Substitutions in a nanobody against an Orenia DUF5675 domain-containing protein

The starting design is a nanobody of 119 residues, modelled against a DUF5675 domain-containing protein from Orenia.

Target sequence: MNEIRVIRKEESEESILGEIYVDGEKVGYTLERTWKNNLPNESCIPPGEYKAFIKKKETSRWSYDVIQLEDVFKRTAIQIHVGNYPDDTQGCILVGKGKGKDAVWSSRDAFEELMSKIDSEELKVIVEYDNKKKRG

Starting design: QVKLEESGGGLVQAGRSLRLSCAASEHFSIFYQIGWFRQAPGKERESVAVIRVDKDTTSYADSVKGRFTISRDNAKKTLYLQMNSLKPEDTAVYYCAADVKIPGGRSSWGQGTQVTVSS

Predicted complex (target, then binder):
């Protein structure tokens, strides 16, 4: 089973920046929308542990395979996919090799690296907040 | 294929100013974002100043706000970083970078230009 871990690090009015790991190895950074009471199309998702699978491009709107999370409370089609800014997502998780203010960079490169490290049919995604940092 | 070439680095005393330039091979309208990063020895590369082209907005790292100004000249295809009130902590290799709009998310990077700030 491959384990993808998303650790939310910094939150602004516009976004949450975090880090993403596969089986304990850092791949890059993440970008999500802020928490808006789990409101569909506006909010990031609740923290938790989610089963996930590779959604093949042949069955989705994307021209590439994406990671889709299962059983996200009151949400559908929550995915990890390519994008740079909060308005590139409606609650999905974006990835990048670099980060900036409310942004990630080199998202396609990061996503391709992430996918290259998945070698199991069993996959889970853990989303959590970094408990070490308080305001600041 | 986008090419980016930085210039304007050098050795400068603390408190003085430098202006960096980045010449792009393409018009800025093909970029989603373009900006400056820096990397000091033994440290991770960090974002310094960025223009989000589609919104025509700018952002800065907290450590440089009020001292650095990013700007561009679309006709000359040149990005600038005006660095005022330089500190030894600003010593780094400075890189120009751009993400092309389509297919989104791949970055082009310049070779870097060294900025060294002496006390």
């Amino acid at each position: 089973m491959n384990e993808i871990r998303v650790i939310r690090k910094e939150e602004s009015e516009e976004s949450i920046l975090g880090e993403i790991y596969v089986d304990g190895e850092k791949v890059g950074y993440t970008l999500e929308r802020t928490w808006k009471n789990n409101l569909p199309n506006e909010s990031c998702i609740p923290p938790g542990e989610y089963k996930a699978f590779i959604k093949k491009k042949e069955t989705s709107r994307w021209s590439y395979d994406v990671i889709q999370l299962e059983d996200v409370f009151k949400r559908t089609a929550i995915q990890i996919h390519v994008g740079n800014y909060p308005d590139d997502t409606q609650g999905c998780i974006l990835v990048g090799k670099g980060k900036g203010k409310d942004a990630v960079w080199s998202s396609r490169d990061a996503f391709e690296e992430l996918m290259s490290k998945i070698d199991s049919e069993e996959l889970k995604v853990i989303v959590e907040y970094d408990n070490k940092k308080k305001r600041g | 294929q986008v090419k980016l070439e930085e210039s304007g680095g050098g050795l400068v005393q603390a408190g003085r100013s430098l202006r960096l330039s980045c010449a792009a091979s393409e018009h800025f309208s093909i970029f989603y974002q373009i900006g400056w990063f820096r990397q000091a020895p033994g440290k991770e590369r960090e974002s310094v100043a960025v223009i989000r082209v589609d919104k025509d907005t700018t952002s800065y790292a907290d450590s440089v706000k009020g001292r650095f100004t990013i700007s561009r000249d679309n006709a000359k295809k040149t990005l600038y970083l005006q660095m005022n009130s330089l500190k030894p902590e600003d010593t780094a290799v400075y890189y120009c970078a751009a993400d092309v709009k389509i297919p989104g998310g791949r970055s082009s990077w310049g070779q870097g230009t060294q900025v060294t700030v002496s006390s």

Numbering runs sequentially along each chain, without an antibody numbering scheme. All structures and binding effects here are computed rather than measured, so they may be mistaken.

The binder's Gln33, Phe37, Val50, Ala97 and Asp99 gather around Trp105, on a target strand. Its CDR1 and CDR2 loops meet the target's Asn84, Tyr85, Asp87 and Asp88, while CDR3 runs past the target's Ser106 to a helix bearing Arg108, Asp109 and Glu112.

1. Gly104, in the binder's CDR3, only grazes target Val82 and Arg108. How does Gly104→Asp change predicted affinity? It probably raises it, and this becomes the best design so far. The backbone of Asp104 hydrogen-bonds to target Arg108, and binder Ser107 gains a hydrogen bond to target Asp109. Replacing a flexible glycine may help the loop settle against the helix.

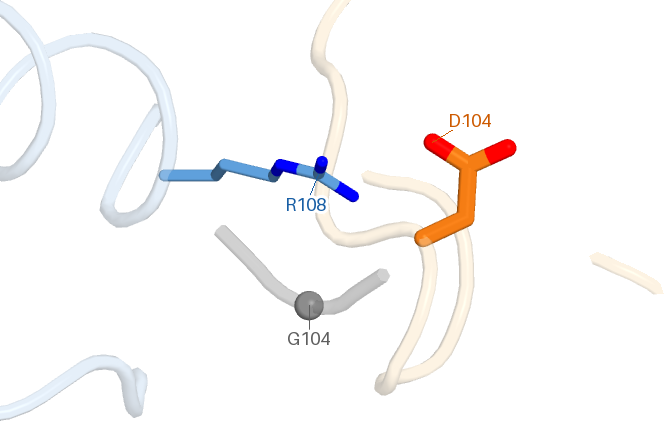
Gly104→Asp near target Arg108, with the old binder laid onto the new pose, the old side chain gray, the new one orange and target residues blue. Each close-up shows one of several predicted models, with close polar atoms joined by dashes; a bond that most other predictions lack is treated as absent in the text.

2. Val50, in CDR2, rests against target Trp105. What effect does Val50→Ile have on modelled binding? A strongly unfavourable one, so the substitution is dropped. The binder no longer has a reliable placement on the target. Isoleucine adds just one carbon, which suggests that there is little spare room beside the tryptophan.

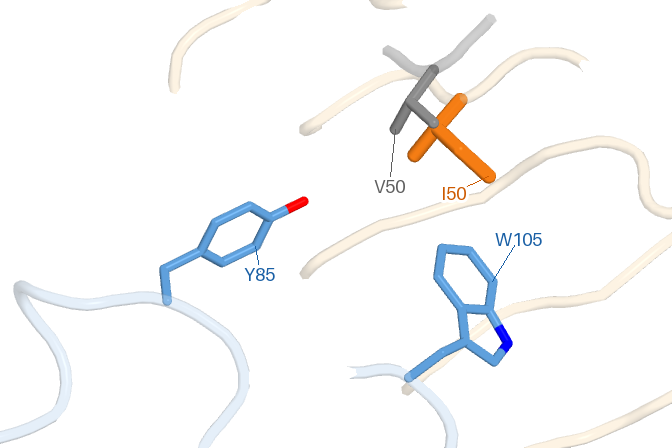
Val50→Ile with target Tyr85 and Trp105.

3. Besides Val50, CDR3's Asp99 also touches target Trp105, and it hydrogen-bonds to target Asn84 and the Ser106 backbone. Does Val50→Ile + Asp99→Tyr raise predicted binding? It doesn't; it lowers it sharply, and neither is kept. Again no dependable pose emerges. Ile50 does this on its own, so the design says little about the tyrosine.

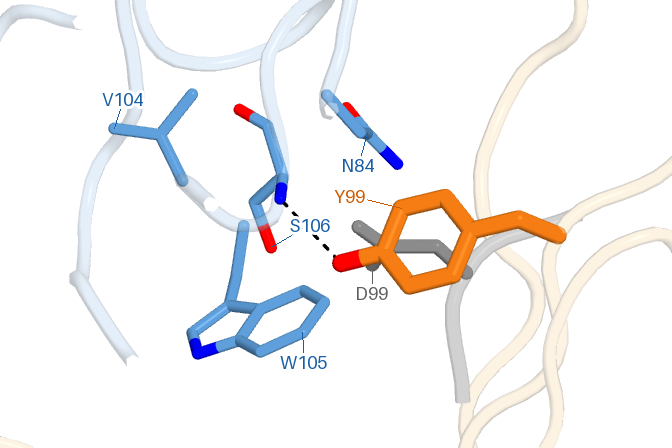
Asp99→Tyr with target Asn84, Val104, Trp105 and Ser106.

4. In CDR3, Ala97 contacts target Trp105, and Asp104 bonds through its backbone to target Arg108. How does Ala97→Val + Asp104→Ile change expected affinity? It probably leaves it about the same, and the pair is not adopted. Both contacts survive, while neighbouring hydrogen bonds rearrange. Unless the substitutions offset each other, position 104 seems not to need a negative charge, as fits a contact made by the backbone.

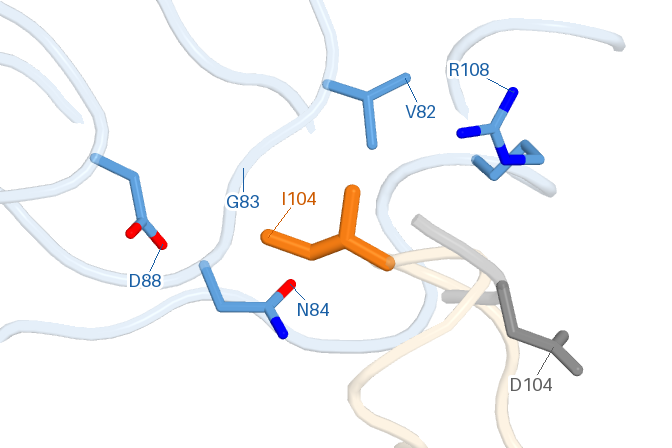
Asp104→Ile with target Val82, Gly83, Asn84, Asp88 and Arg108, the old binder laid onto the new pose.

5. Further along CDR3, Gly105 brushes target Arg108, while Ser107 touches target Ser106 and hydrogen-bonds to it and Asp109. What is the predicted effect of Gly105→Phe + Ser107→Ala? Favourable: binding improves, and both carry forward. Phe105 lies against target Val82, Gly83 and Asn84 and forms backbone-to-backbone hydrogen bonds with target Ser107 and Arg108. Ala107 gives up the serine's hydrogen bonds but stays against target Ser106. The ring plausibly covers surface that glycine left bare, though neither substitution is tested alone.

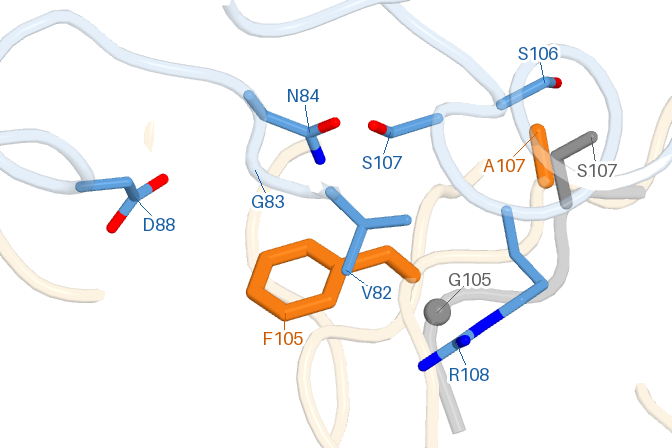
Gly105→Phe + Ser107→Ala with target Val82, Gly83, Asn84, Asp88, Ser106, Ser107 and Arg108.

6. CDR3's Arg106 forms salt bridges with target Asp109 and Glu112, and lies against target Arg108 despite their like charges. Does Arg106→Gln strengthen modelled binding? No, it weakens it greatly, so arginine stays. Gln106 keeps no stable contact with the target. A shorter, neutral side chain cannot form those salt bridges, which apparently outweigh any repulsion from Arg108.

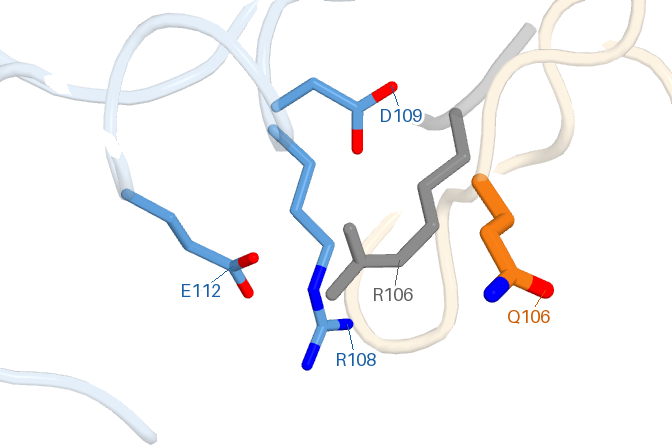
Arg106→Gln with target Arg108, Asp109 and Glu112.

7. Tyr32, in CDR1, sits against target Asn84, Tyr85 and Asp88 and hydrogen-bonds to the last. What does Tyr32→Glu do to predicted affinity? It probably lowers it, and the substitution is discarded. Glu32 hydrogen-bonds to target Asn84 and still touches Tyr85, but brings a negative charge close to Asp88. Trading a hydrogen bond to that aspartate for repulsion is the likely cost.

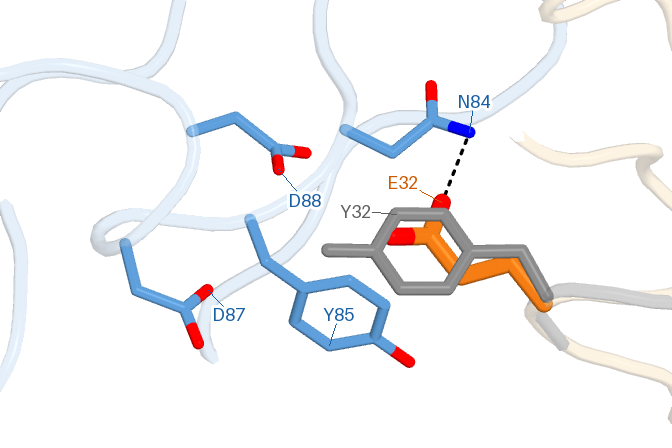
Tyr32→Glu with target Asn84, Tyr85, Asp87 and Asp88.

8. Binder Asp99 lies beside target Trp105, bonded to Asn84 and the Ser106 backbone. How would you characterise the computed effect of Asp99→Met? Very unfavourable, so aspartate remains. The model cannot place the binder with any certainty. Methionine might suit a tryptophan neighbour, but it cannot reproduce the carboxylate's hydrogen bonds, which probably help fix the binder in position.

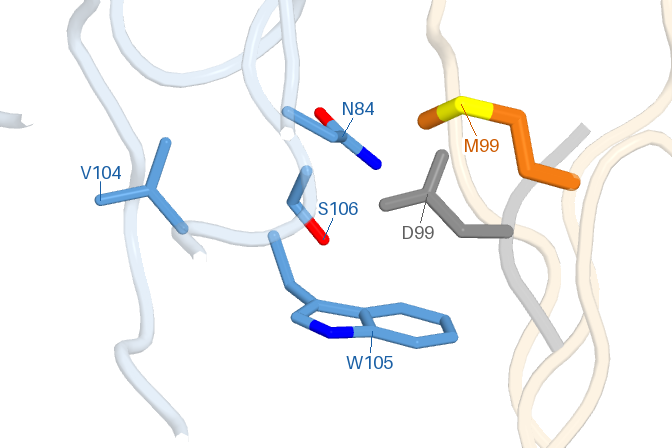
Asp99→Met with target Asn84, Val104, Trp105 and Ser106.

9. Ser59, in CDR2, touches target Lys101, and Arg106 pairs with target Asp109 and Glu112. Does Ser59→Glu + Arg106→Gln improve predicted binding? It doesn't; binding falls steeply, and both are set aside. Glu59 meets the lysine without forming a salt bridge, and Gln106 only skims target Arg108. Binder Asp104 gains a salt bridge to Arg108 in place of its backbone bond, but that does not rescue the design. Losing Arg106 is probably explanation enough, as in design 6.

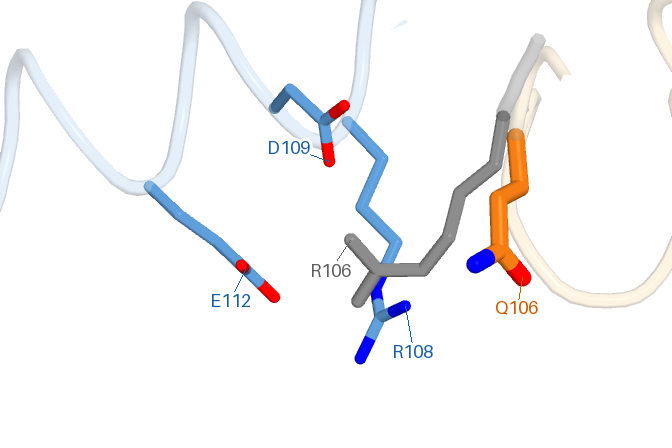
Arg106→Gln with target Arg108, Asp109 and Glu112.

10. Tyr32 contacts target Asn84, Tyr85 and Asp88, while Lys55 in CDR2 now scarcely reaches target Asp87. How does Tyr32→Arg + Lys55→Arg change expected affinity? It probably raises it, giving a new best design so far. Arg32 forms a salt bridge with target Asp88, hydrogen-bonds to Asn84 and, through backbone, to Tyr85, and lies against that tyrosine. Arg55 forms a salt bridge with target Asp87, although Asp104 loses its backbone bond to target Arg108. Long, positive side chains appear to suit this acidic patch, but the credit cannot be divided between them.

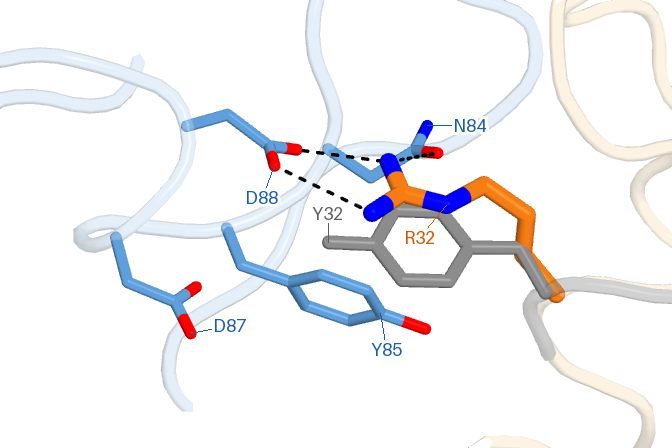
Tyr32→Arg with target Asn84, Tyr85, Asp87 and Asp88.

11. Thr57, in CDR2, has no lasting target contact, whereas Asp99 engages target Asn84, Trp105 and Ser106. What effect does Thr57→Lys + Asp99→Glu have in the model? A neutral one: binding is essentially unaltered, and the pair is not taken forward. Lys57 also stays clear of the target. Glu99 keeps the aspartate's contacts, though binder Gln33 loses its hydrogen bond to target Trp105. The extra length seems tolerable when the carboxylate is preserved.

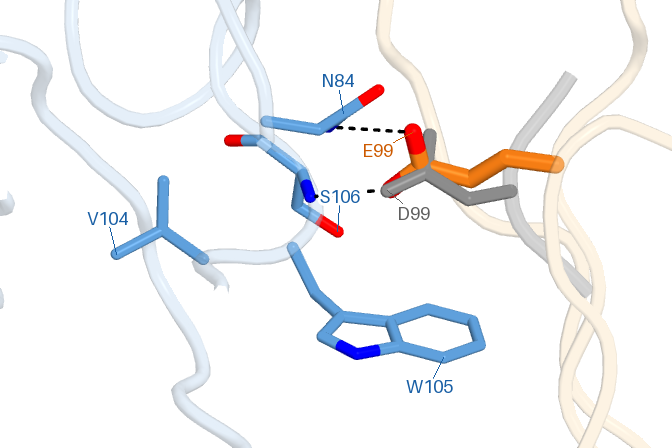
Asp99→Glu with target Asn84, Val104, Trp105 and Ser106.

12. Gln33, in CDR1, nestles against target Tyr85 and Trp105, hydrogen-bonding to both and to the Val104 backbone. Does Gln33→Ile raise predicted binding? No, it lowers it substantially, so glutamine is retained. Ile33 touches target Asn84, Tyr85 and Trp105 but makes no hydrogen bonds, and binder Ser59 loses contact with target Lys101. Nonpolar contact alone seems a poor replacement for an amide that ties these target residues together.

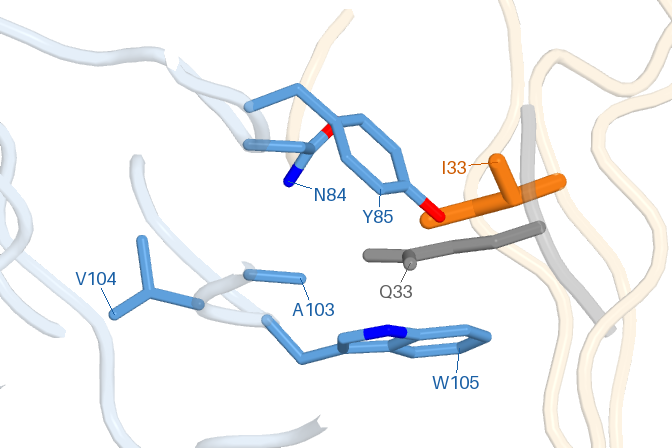
Gln33→Ile with target Asn84, Tyr85, Ala103, Val104 and Trp105.

13. Asp99 still links target Asn84, Trp105 and Ser106. How does Asp99→Thr change modelled affinity? It probably lowers it, and threonine is not kept. Thr99 makes only glancing contact with target Asn84 and Trp105, and the aspartate's hydrogen bonds disappear. Alongside the methionine and glutamate designs, this suggests that the site needs a carboxylate's reach and bonding, which a short hydroxyl side chain cannot supply.

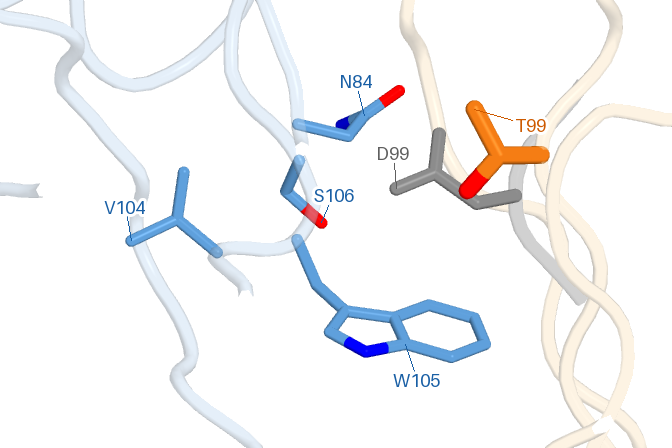
Asp99→Thr with target Asn84, Val104, Trp105 and Ser106.

14. Val50 leans on target Trp105, and Arg55 pairs with target Asp87. What is the predicted effect of Val50→Leu + Arg55→Gly? Strongly unfavourable: binding suffers, and both are rejected. Leu50 still contacts the tryptophan, but binder Gln33 loses its hydrogen bond to it. Gly55 makes no consistent contact, and binder Arg52 also loses its salt bridge to target Asp87. Crowding at position 50, the lost charge pairs, or both could be responsible.

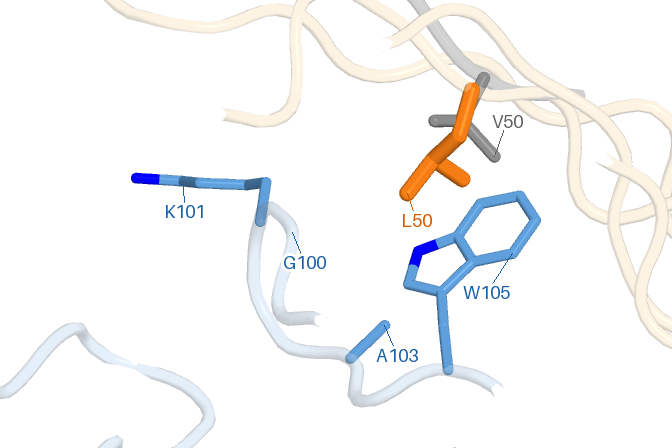
Val50→Leu with target Gly100, Lys101, Ala103 and Trp105.

15. Ile34, in CDR1, lightly touches target Trp105, and Ser59 rests against target Lys101. Does Ile34→Leu + Ser59→Gly raise expected binding? It doesn't; it lowers it, and the best design so far stands. Leu34 remains marginal, Gly59 loses the lysine contact, and binder Gln33 no longer hydrogen-bonds to target Trp105. These losses may contribute, but neither substitution can be singled out.

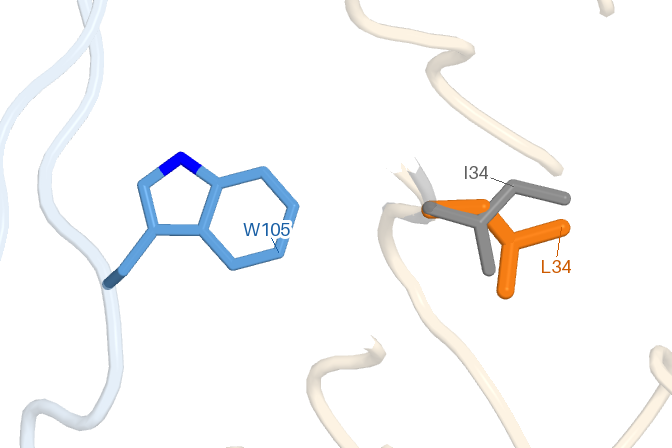
Ile34→Leu with target Trp105.

The best design overall is design 10, carrying Tyr32→Arg + Lys55→Arg + Gly104→Asp + Gly105→Phe + Ser107→Ala. It is predicted to bind far better than the starting design, with a confidently modelled interface.

Final design: QVKLEESGGGLVQAGRSLRLSCAASEHFSIFRQIGWFRQAPGKERESVAVIRVDRDTTSYADSVKGRFTISRDNAKKTLYLQMNSLKPEDTAVYYCAADVKIPDFRASWGQGTQVTVSS

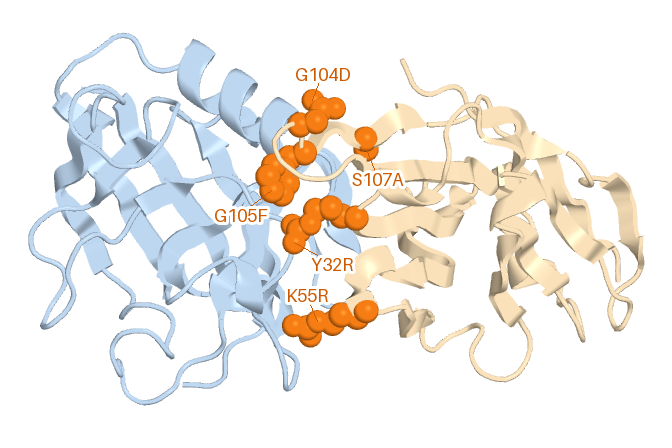
The whole final complex, with the target pale blue, the binder pale orange and side chains that differ from the start as orange spheres.

The predictions favor a close fit around target Trp105, supported by hydrogen bonds. On the binder, that means a compact valine at 50, glutamine at 33 and a carboxylate at 99, with Phe37 and Ala97 completing the surround. They also favor positive side chains facing the target's acidic patches: Arg32 at Asp88, Arg52 and Arg55 at Asp87, and Arg106 at Asp109 and Glu112. In CDR3, they favor Phe105 over the target's Val82 to Asn84 stretch, in combination with Ala107, and aspartate over glycine at 104, where the charge appears optional.

The predictions argue against enlarging binder position 50, making 33 nonpolar, removing the carboxylate at 99, placing an acid at 32, or neutralising 106.